# Side-chain swaps in a minibinder against carboxymuconolactone decarboxylase

The target was a bacterial carboxymuconolactone decarboxylase.

Target sequence: MSNDRYARGLGRLSEVHGMVGEGVLDEVRAIAPDFARMVVEFPYGDIHSRPGLSARDRQLAIVSALTAMGNVEAELVIHMRAALRTGVTRDELVEVVMQVAPYAGFPVTLNAILAAKRLFEDLDREAGREAAAE

Starting binder: SKEVEEALKLIAEGKFTEKTARKLAKKIEPTLEDAEEIVRKLAESGQLKSDVAISFIGSLMRKLSERGNSDDVKKVYDLFMELKQ

The two are predicted to dock like this:
Amino acid sequence: MSNDRYARGLGRLSEVHGMVGEGVLDEVRAIAPDFARMVVEFPYGDIHSRPGLSARDRQLAIVSALTAMGNVEAELVIHMRAALRTGVTRDELVEVVMQVAPYAGFPVTLNAILAAKRLFEDLDREAGREAAAE
Amino acid sequence: SKEVEEALKLIAEGKFTEKTARKLAKKIEPTLEDAEEIVRKLAESGQLKSDVAISFIGSLMRKLSERGNSDDVKKVYDLFMELKQ
């Protein structure tokens, strides 16, 4: 019944992340189900699903904000991976992080660049395992 | 529709890749029945846990939600959760 926000959010979250709320969201749901629902409804159902910006451009904005915050590496890496799924290239992802430095400083942006590097290495290992398994 | 038939064919042939899935997701206009059939076909082919498959299912749910079909989205999600074990 009044589930349009949740349904819209569930679709967008799943599309962008290639996961249906697994991992952190499942763990949150186990002890804070209403908060887990809010994570689906507000960031994804209400904001990410708005017209006017592509999913790609929204992920670039999210990565920029999380880079500038610092100390949120798990969320940053999750959203970097999502950015790549929406069509952002690895080079573009690095450019976005570099662009944050004039406004948030070198320490947080160097940390984010290294997080991106580790992500790229993880992705290459995943691709190598898939190719070897054939 | 054409896109639904193409998706089912590519899944059956083992050719459902991220590139082809993303292309189809842009054009596809699924009914609930279409979405459920696609989820079942992905499960049959052992693909239901892949990032590509889950992202495509997310696109199906998004398309259903855009037409005001929130109950249908729940049905697709519940089917996915049931079949992924």

All structures and outcomes below were computed, not measured in an assay.

## D51L

The complex with the binder bearing D51L was predicted to be looser than with the starting design. Binder Asp51, in helix 4, had formed a salt bridge with target Arg85. The mutant could not be placed reliably on the target, plausibly because leucine has no charge with which to hold the arginine.

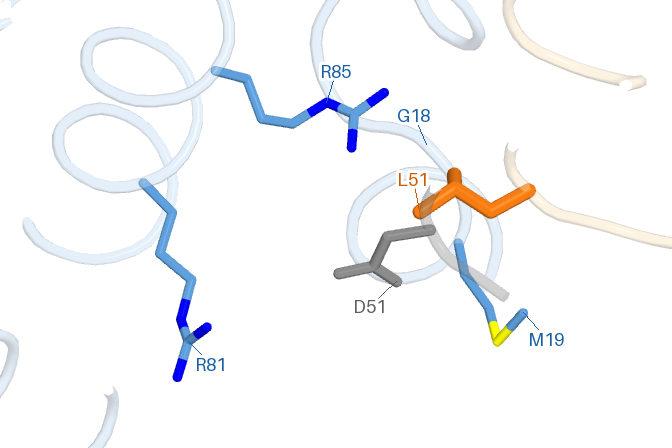
D51L near target Met19 and Arg85, with the old side chain in gray, the new one in orange and target residues in blue. The close-ups each come from a single predicted structure, whose polar contacts are dashed; the text follows the consensus of the predictions, so the two can differ.

## S65G

S65G disfavored complex formation in the prediction. Binder Ser65, in helix 4, had rested against target Arg8, whereas the mutant had no well-defined binding position. Glycine removes the side chain and tends to destabilize helices, and either effect may have contributed.

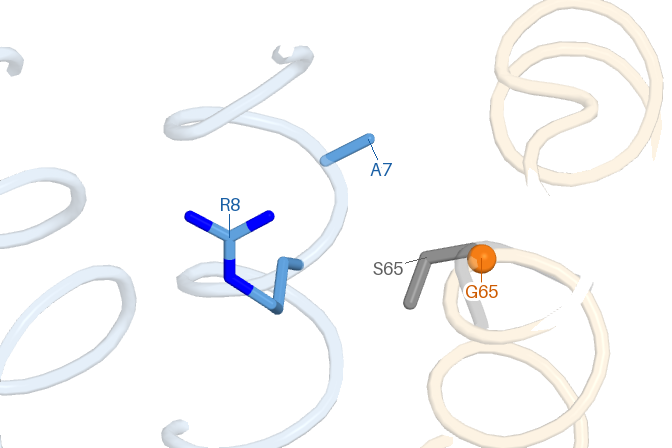
S65G beside target Ala7 and Arg8.

## G58R/M61D/S70R

With G58R/M61D/S70R, predicted binding came out weaker than for the starting design. Binder Gly58 had grazed target Gly11, Ser14 and Glu15, binder Met61 had covered target Leu10 and Gly11, and binder Ser70 had hydrogen-bonded to target Asp4. No dependable arrangement emerged for the mutant. Crowding at position 58 or a charge on the nonpolar patch could have been responsible, but the swaps were not separated.

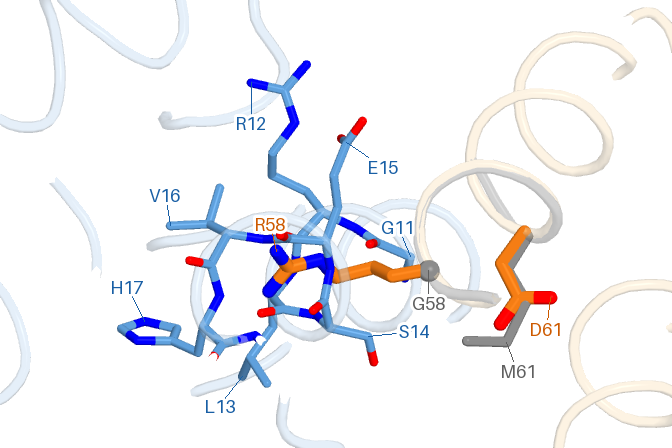
G58R and M61D along the target stretch from Gly11 to Gly18.

## K84Y

Introduced into the starting binder, K84Y was a setback for predicted binding. Binder Lys84, in the terminal loop, had made a salt bridge with target Glu22. Tyrosine cannot supply that positive charge, which may explain the result, although the mutant's own contacts were uncertain.

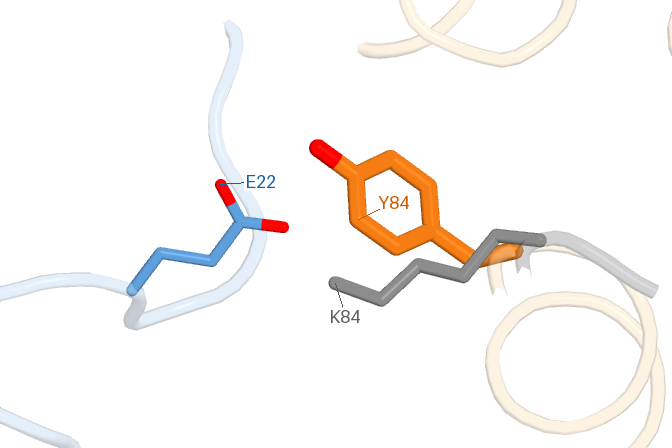
K84Y next to target Glu22.

## S70D

The computed effect of S70D on binding was detrimental. Binder Ser70, in helix 5, had touched target Asn3 and hydrogen-bonded to target Asp4. The mutant's placement was unresolved, but repulsion between two neighboring aspartates was a reasonable inference.

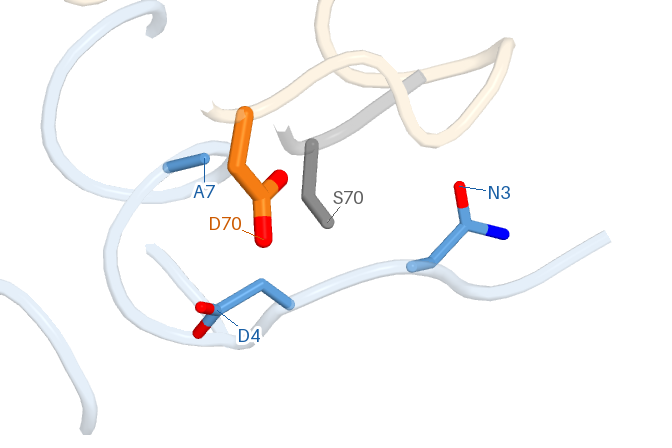
S70D near target Asn3, Asp4 and Ala7.

## M61T

The expected effect of M61T was that binding got weaker. The long side chain of binder Met61 had reached from helix 4 to target Leu10 and Gly11. No trustworthy complex was obtained with threonine, which is shorter, more polar and less suited to a helix. The starting design remained the best design so far.

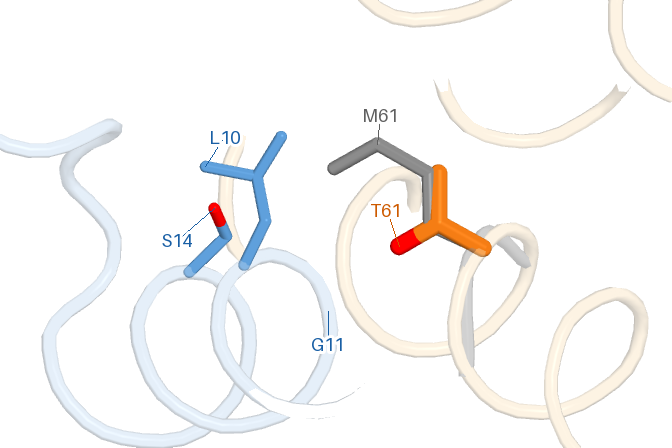
M61T opposite target Leu10, Gly11 and Ser14.

## I54Y/S65D/M81K

The complex with the binder bearing I54Y/S65D/M81K was predicted to be far tighter than with the starting design. In helix 4, binder Ile54 had lain against target Gly18, Met19 and Val20; tyrosine kept the first two and reached Glu22 in place of the third. Binder Asp65 retained the contact with target Arg8 and added a hydrogen bond to target Ser2. In helix 5, binder Met81 had lacked a steady partner, while Lys81 formed a salt bridge with target Asp26, despite the nearby positive charge of target Arg29.

Elsewhere, binder Asp51, Lys74 and Tyr77 gained polar links to the target's Met19 backbone, Asp4 and Glu22, respectively. Binder Ser70 lost its hydrogen bond, Lys84 its salt bridge, and Tyr77 its contact with target Val20. No swap could be credited alone, and all three were carried forward.

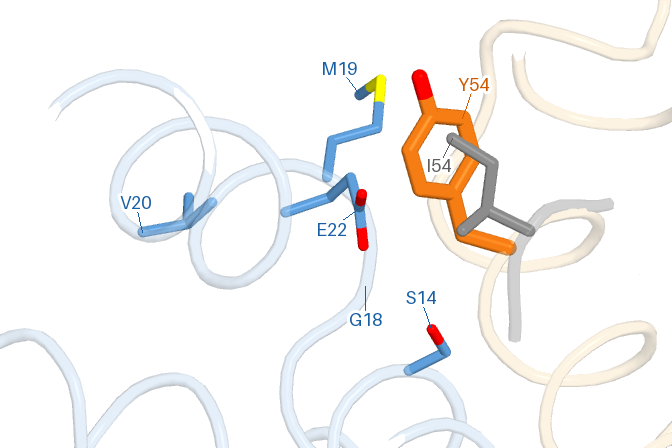
I54Y among target Gly18, Met19, Val20 and Glu22.

## V39I

V39I was predicted to favor complex formation. Neither valine nor isoleucine at this position in binder helix 3 made lasting contact with the target, so the contacts did not explain the gain. The extra carbon may have improved packing within the binder. The swap was kept.

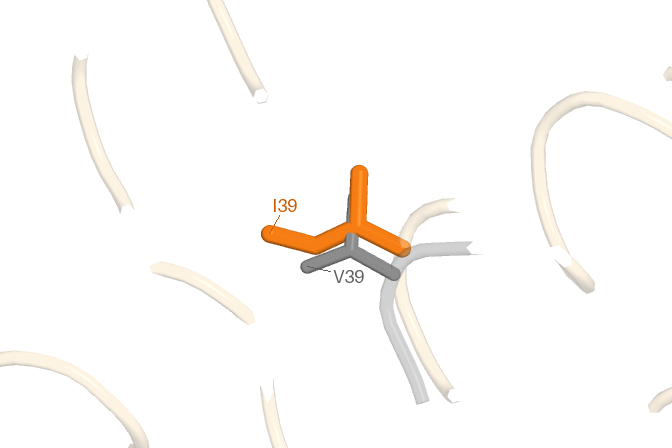
V39I in the binder, with no target residue close enough to be drawn.

## S59Q/D65V/F80Y

With S59Q/D65V/F80Y, modelled binding came out far weaker than for the best design so far. Binder Ser59 and Asp65 had hydrogen-bonded to target Glu15 and Ser2, respectively, and binder Phe80 had leaned on target Glu22. The mutant could not be positioned with confidence. Losing the carboxylate near target Ser2 and Arg8 was one possible cause, as was added bulk at the other two sites.

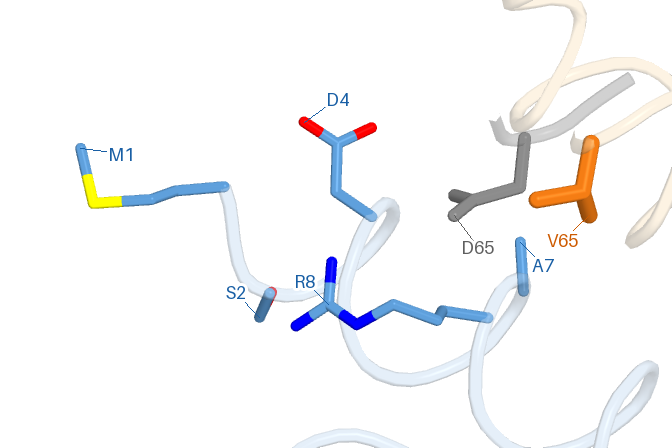
D65V near target Ser2, Asp4 and Arg8.

## F80M

Introduced into the best design so far, F80M was an improvement for predicted binding. Met80, in binder helix 5, lay against target Glu22 as phenylalanine had. Meanwhile, binder Asp51 gained a hydrogen bond to the backbone of target Val20, and binder Lys81 a salt bridge with target Glu22. The flexible methionine may have let the surfaces settle together, and it was carried forward.

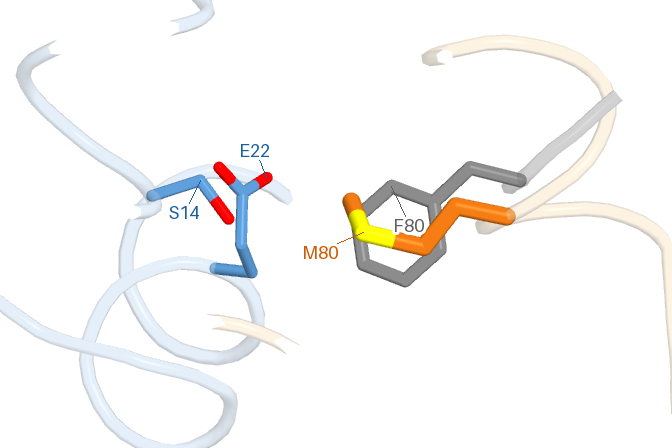
F80M beside target Ser14 and Glu22.

## V73M

The predicted effect of V73M on binding was strongly detrimental. Binder Val73, in helix 5, had touched target Ala7, and methionine reached target Arg8 as well. Binder Asp51 and Tyr54 picked up contacts, but the hydrogen bonds from binder Asp51 to target Val20 and from binder Tyr77 to target Glu22 disappeared. The longer side chain perhaps pushed the interface out of register.

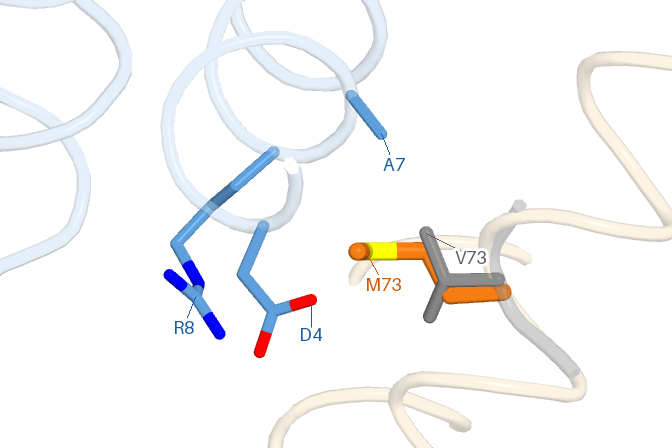
V73M facing target Asp4, Ala7 and Arg8.

## R22K/S55L/S70D

R22K/S55L/S70D was expected to make binding much weaker. In binder helix 2, Lys22 preserved arginine's hydrogen bond to the backbone of target Arg85. In helix 4, Leu55 touched target Glu15 and Arg85 but lacked serine's bond to the Glu15 backbone, while binder Asp70 brought a like charge close to target Asp4.

Three other links were lost: binder Glu18's salt bridge with target Arg85, binder Asp51's hydrogen bond to target Val20, and binder Met80's contact with target Glu22. S70D had been unfavorable alone in the starting design and may have shared the blame.

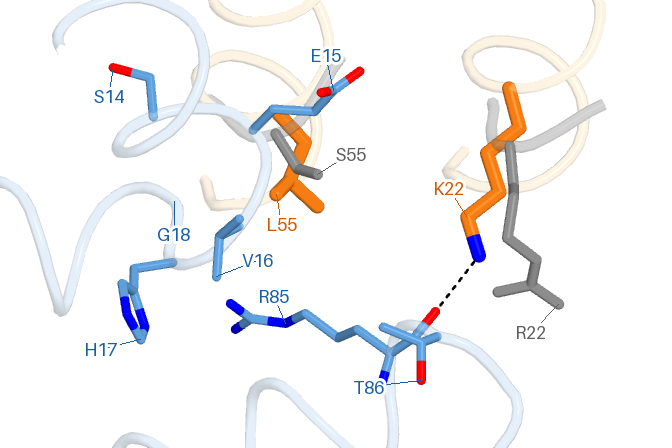
S55L and R22K near target Glu15 and Arg85.

## S50W/S59H/R62Y

The modelled complex with the binder bearing S50W/S59H/R62Y was far looser than with the best design so far. Binder Ser50, in a loop, had brushed target Met19, and tryptophan found no stable partner. Binder His59 kept a hydrogen bond to target Glu15. In helix 4, Tyr62 exchanged arginine's salt bridge with that glutamate for contact with target Arg8 and a hydrogen bond to target Arg12.

The same three links were lost as in the preceding mutant. The ion pair with target Glu15 may have mattered more than relieving the repulsion from target Arg12, although R62Y was not tested alone.

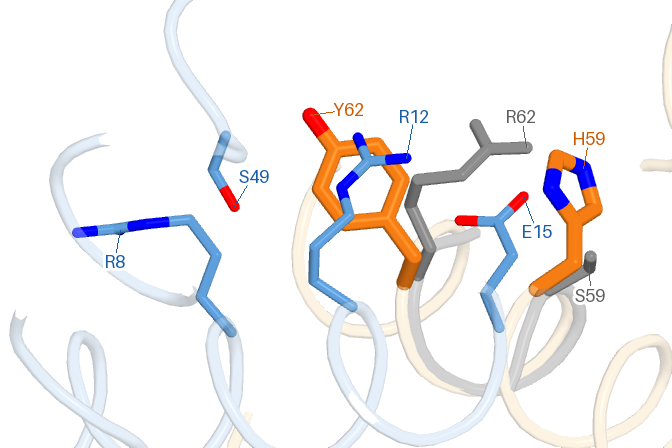
R62Y and S59H near target Arg8, Arg12 and Glu15.

## S55D

S55D strongly disfavored complex formation in the prediction. Binder Ser55 had nestled against target Glu15 and hydrogen-bonded to its backbone, whereas aspartate only skimmed target Ser14, Glu15 and Arg85. Binder Glu18, Asp51 and Met80 again each lost a link. Since leucine had also forfeited the backbone bond, the site appeared to suit a small hydroxyl group, and aspartate's charge near target Glu15 may have added to the cost.

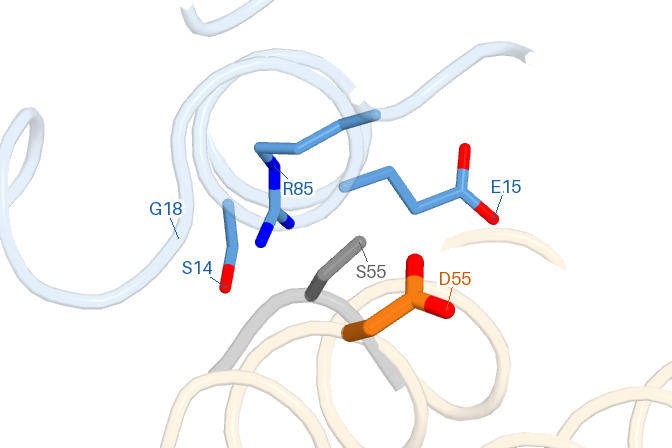
S55D among target Ser14, Glu15, Gly18 and Arg85.

## R22L

With R22L, computed binding came out about equal to that of the best design so far. Binder Arg22 had hydrogen-bonded to the backbone of target Arg85, which leucine scarcely reached. That bond therefore seemed to contribute little. The swap was not retained.

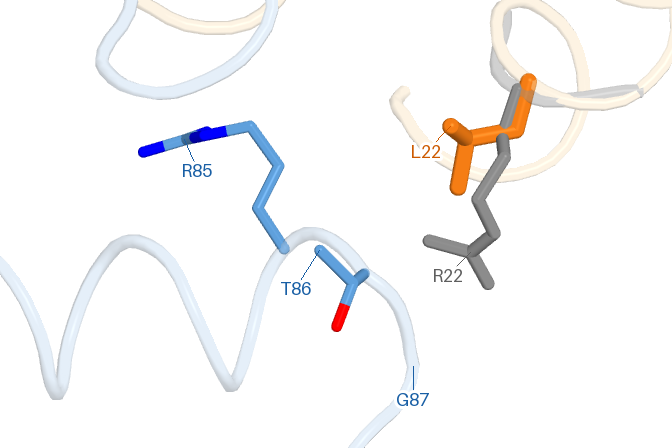
R22L beside target Arg85, Thr86 and Gly87.

## Y54L

Introduced into the best design so far, Y54L was a large setback for predicted binding. Binder Leu54 still covered target Gly18 and Met19, but lacked the contact with target Glu22 and the hydrogen bond that Tyr54's backbone had made to target Ser14. Binder Arg62 gained some packing, while Asp51 lost its bond to target Val20 and Met80 its contact with target Glu22. This single swap showed that tyrosine mattered here, probably because its ring spanned more of the surface.

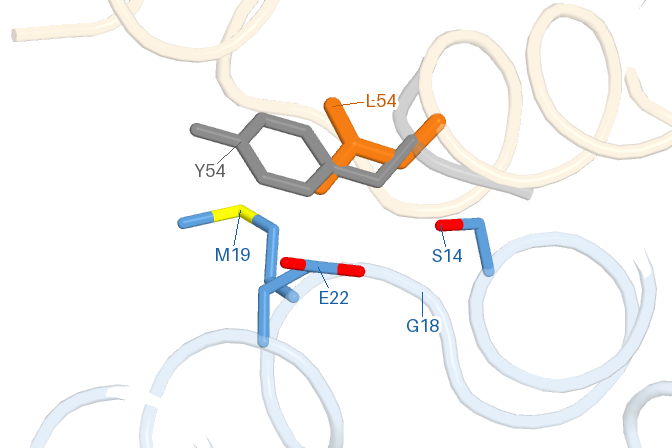
Y54L against target Ser14, Gly18, Met19 and Glu22.

## S50F/D51M/S55L

The modelled effect of S50F/D51M/S55L on binding was severely detrimental. Binder Ser50 had been marginal to the interface, but Asp51 had held target Arg85 and the backbone of target Met19 and Val20, and binder Ser55 the backbone of target Glu15. The mutant had no reliable bound arrangement. Nonpolar side chains cannot form these bonds, a likely cause that agreed with earlier swaps at positions 51 and 55.

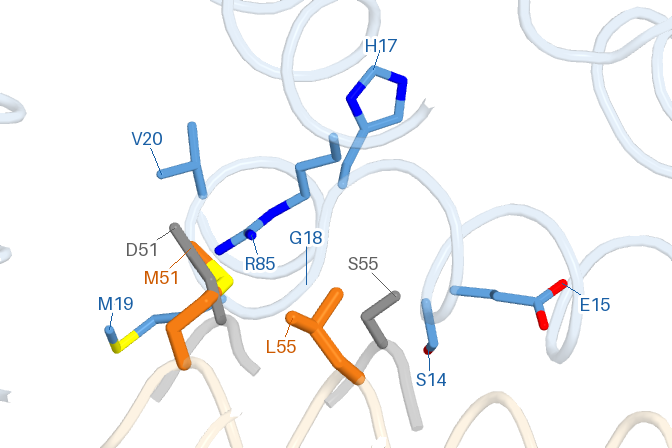
D51M and S55L near target Glu15, Met19, Val20 and Arg85.

## K49T/S70N/Y77L

The predicted effect of K49T/S70N/Y77L was that binding got much weaker. Thr49, in a binder loop, met target Met19 more fully than lysine had, and binder Asn70 turned a glancing contact with target Asp4 into a bond to its backbone. In helix 5, binder Tyr77 had touched target Leu10 and hydrogen-bonded to target Glu22 and Arg29, but leucine reached only target Ala7 and Leu10.

Despite some new contacts elsewhere, binder Lys81 lost both salt bridges and Met80 its contact with target Glu22. Removal of the tyrosine was the most plausible cause, though it was not isolated.

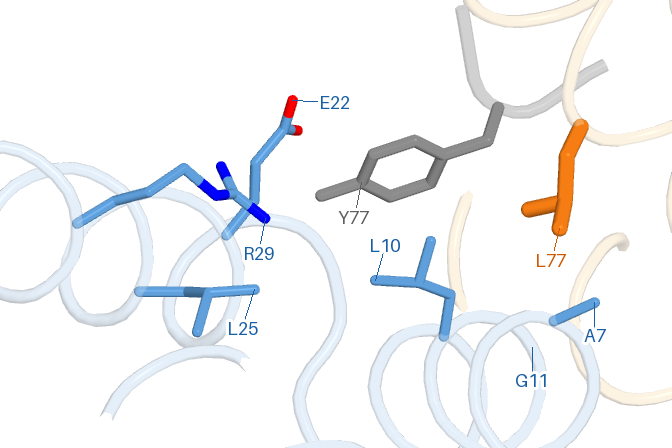
Y77L among target Ala7, Leu10, Glu22 and Arg29.

## R22V/K49E/M80V

The complex with the binder bearing R22V/K49E/M80V was computed to be far looser than with the best design so far. Binder Val22 lost the backbone bond to target Arg85, and binder Glu49, like lysine, only grazed target Met19. Binder Val80 no longer reached target Glu22, whose salt bridge with binder Lys81 also vanished. Because R22L had been neutral, the shortening at position 80 seemed the likelier cause, though neither other swap could be excluded.

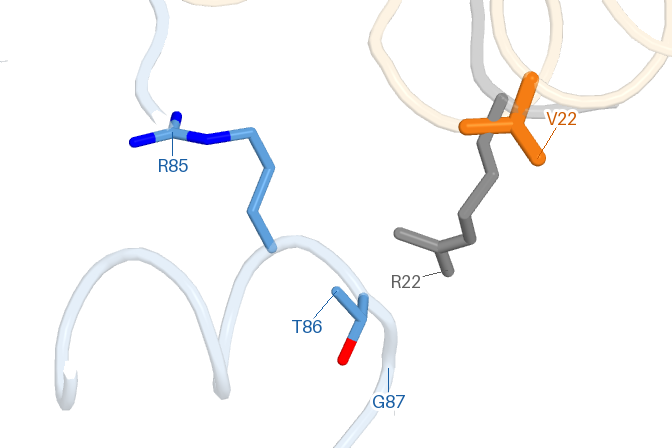
R22V near target Arg85, Thr86 and Gly87.

## The V39I/I54Y/S65D/F80M/M81K design

The best design overall carried V39I/I54Y/S65D/F80M/M81K. It was predicted to bind far more strongly than the starting design, through a confidently modelled interface.

Final binder: SKEVEEALKLIAEGKFTEKTARKLAKKIEPTLEDAEEIIRKLAESGQLKSDVAYSFIGSLMRKLDERGNSDDVKKVYDLMKELKQ

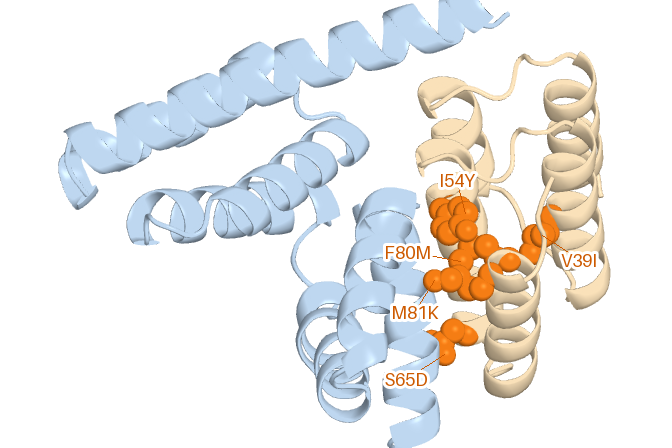
The whole final complex, with the target in pale blue, the binder in pale orange and the side chains that differ from the start as orange spheres.

The predictions favored a largely polar interface carried by binder helices 4 and 5. In helix 4, they favored an aspartate at 51 to link target Arg85 with the backbone of target Met19 and Val20, a tyrosine at 54 to span target Gly18, Met19 and Glu22, and a small hydroxyl at 55 for the backbone of target Glu15. A long nonpolar side chain suited position 61, over target Gly11. Binder Ser59 and Arg62 also engaged target Glu15, and binder Asp65 met target Arg8, although support for these three came only from combined swaps.

In helix 5, the predictions favored a compact valine at 73 against target Ala7 and a flexible methionine at 80 against target Glu22. Combined swaps also pointed to a tyrosine at 77 for target Glu22 and Arg29, and a lysine at 81 for target Glu22 and Asp26. Away from the interface, isoleucine was preferred to valine at binder position 39.

The predictions disfavored acidic residues at binder positions 55 and 70, nonpolar replacements for Asp51, glycine at 65, extra length at 73, and smaller side chains at 54 and 61. New contacts did not by themselves mark a better design, since several disfavored mutants gained them while losing polar links around target Val20, Glu22 or Arg85.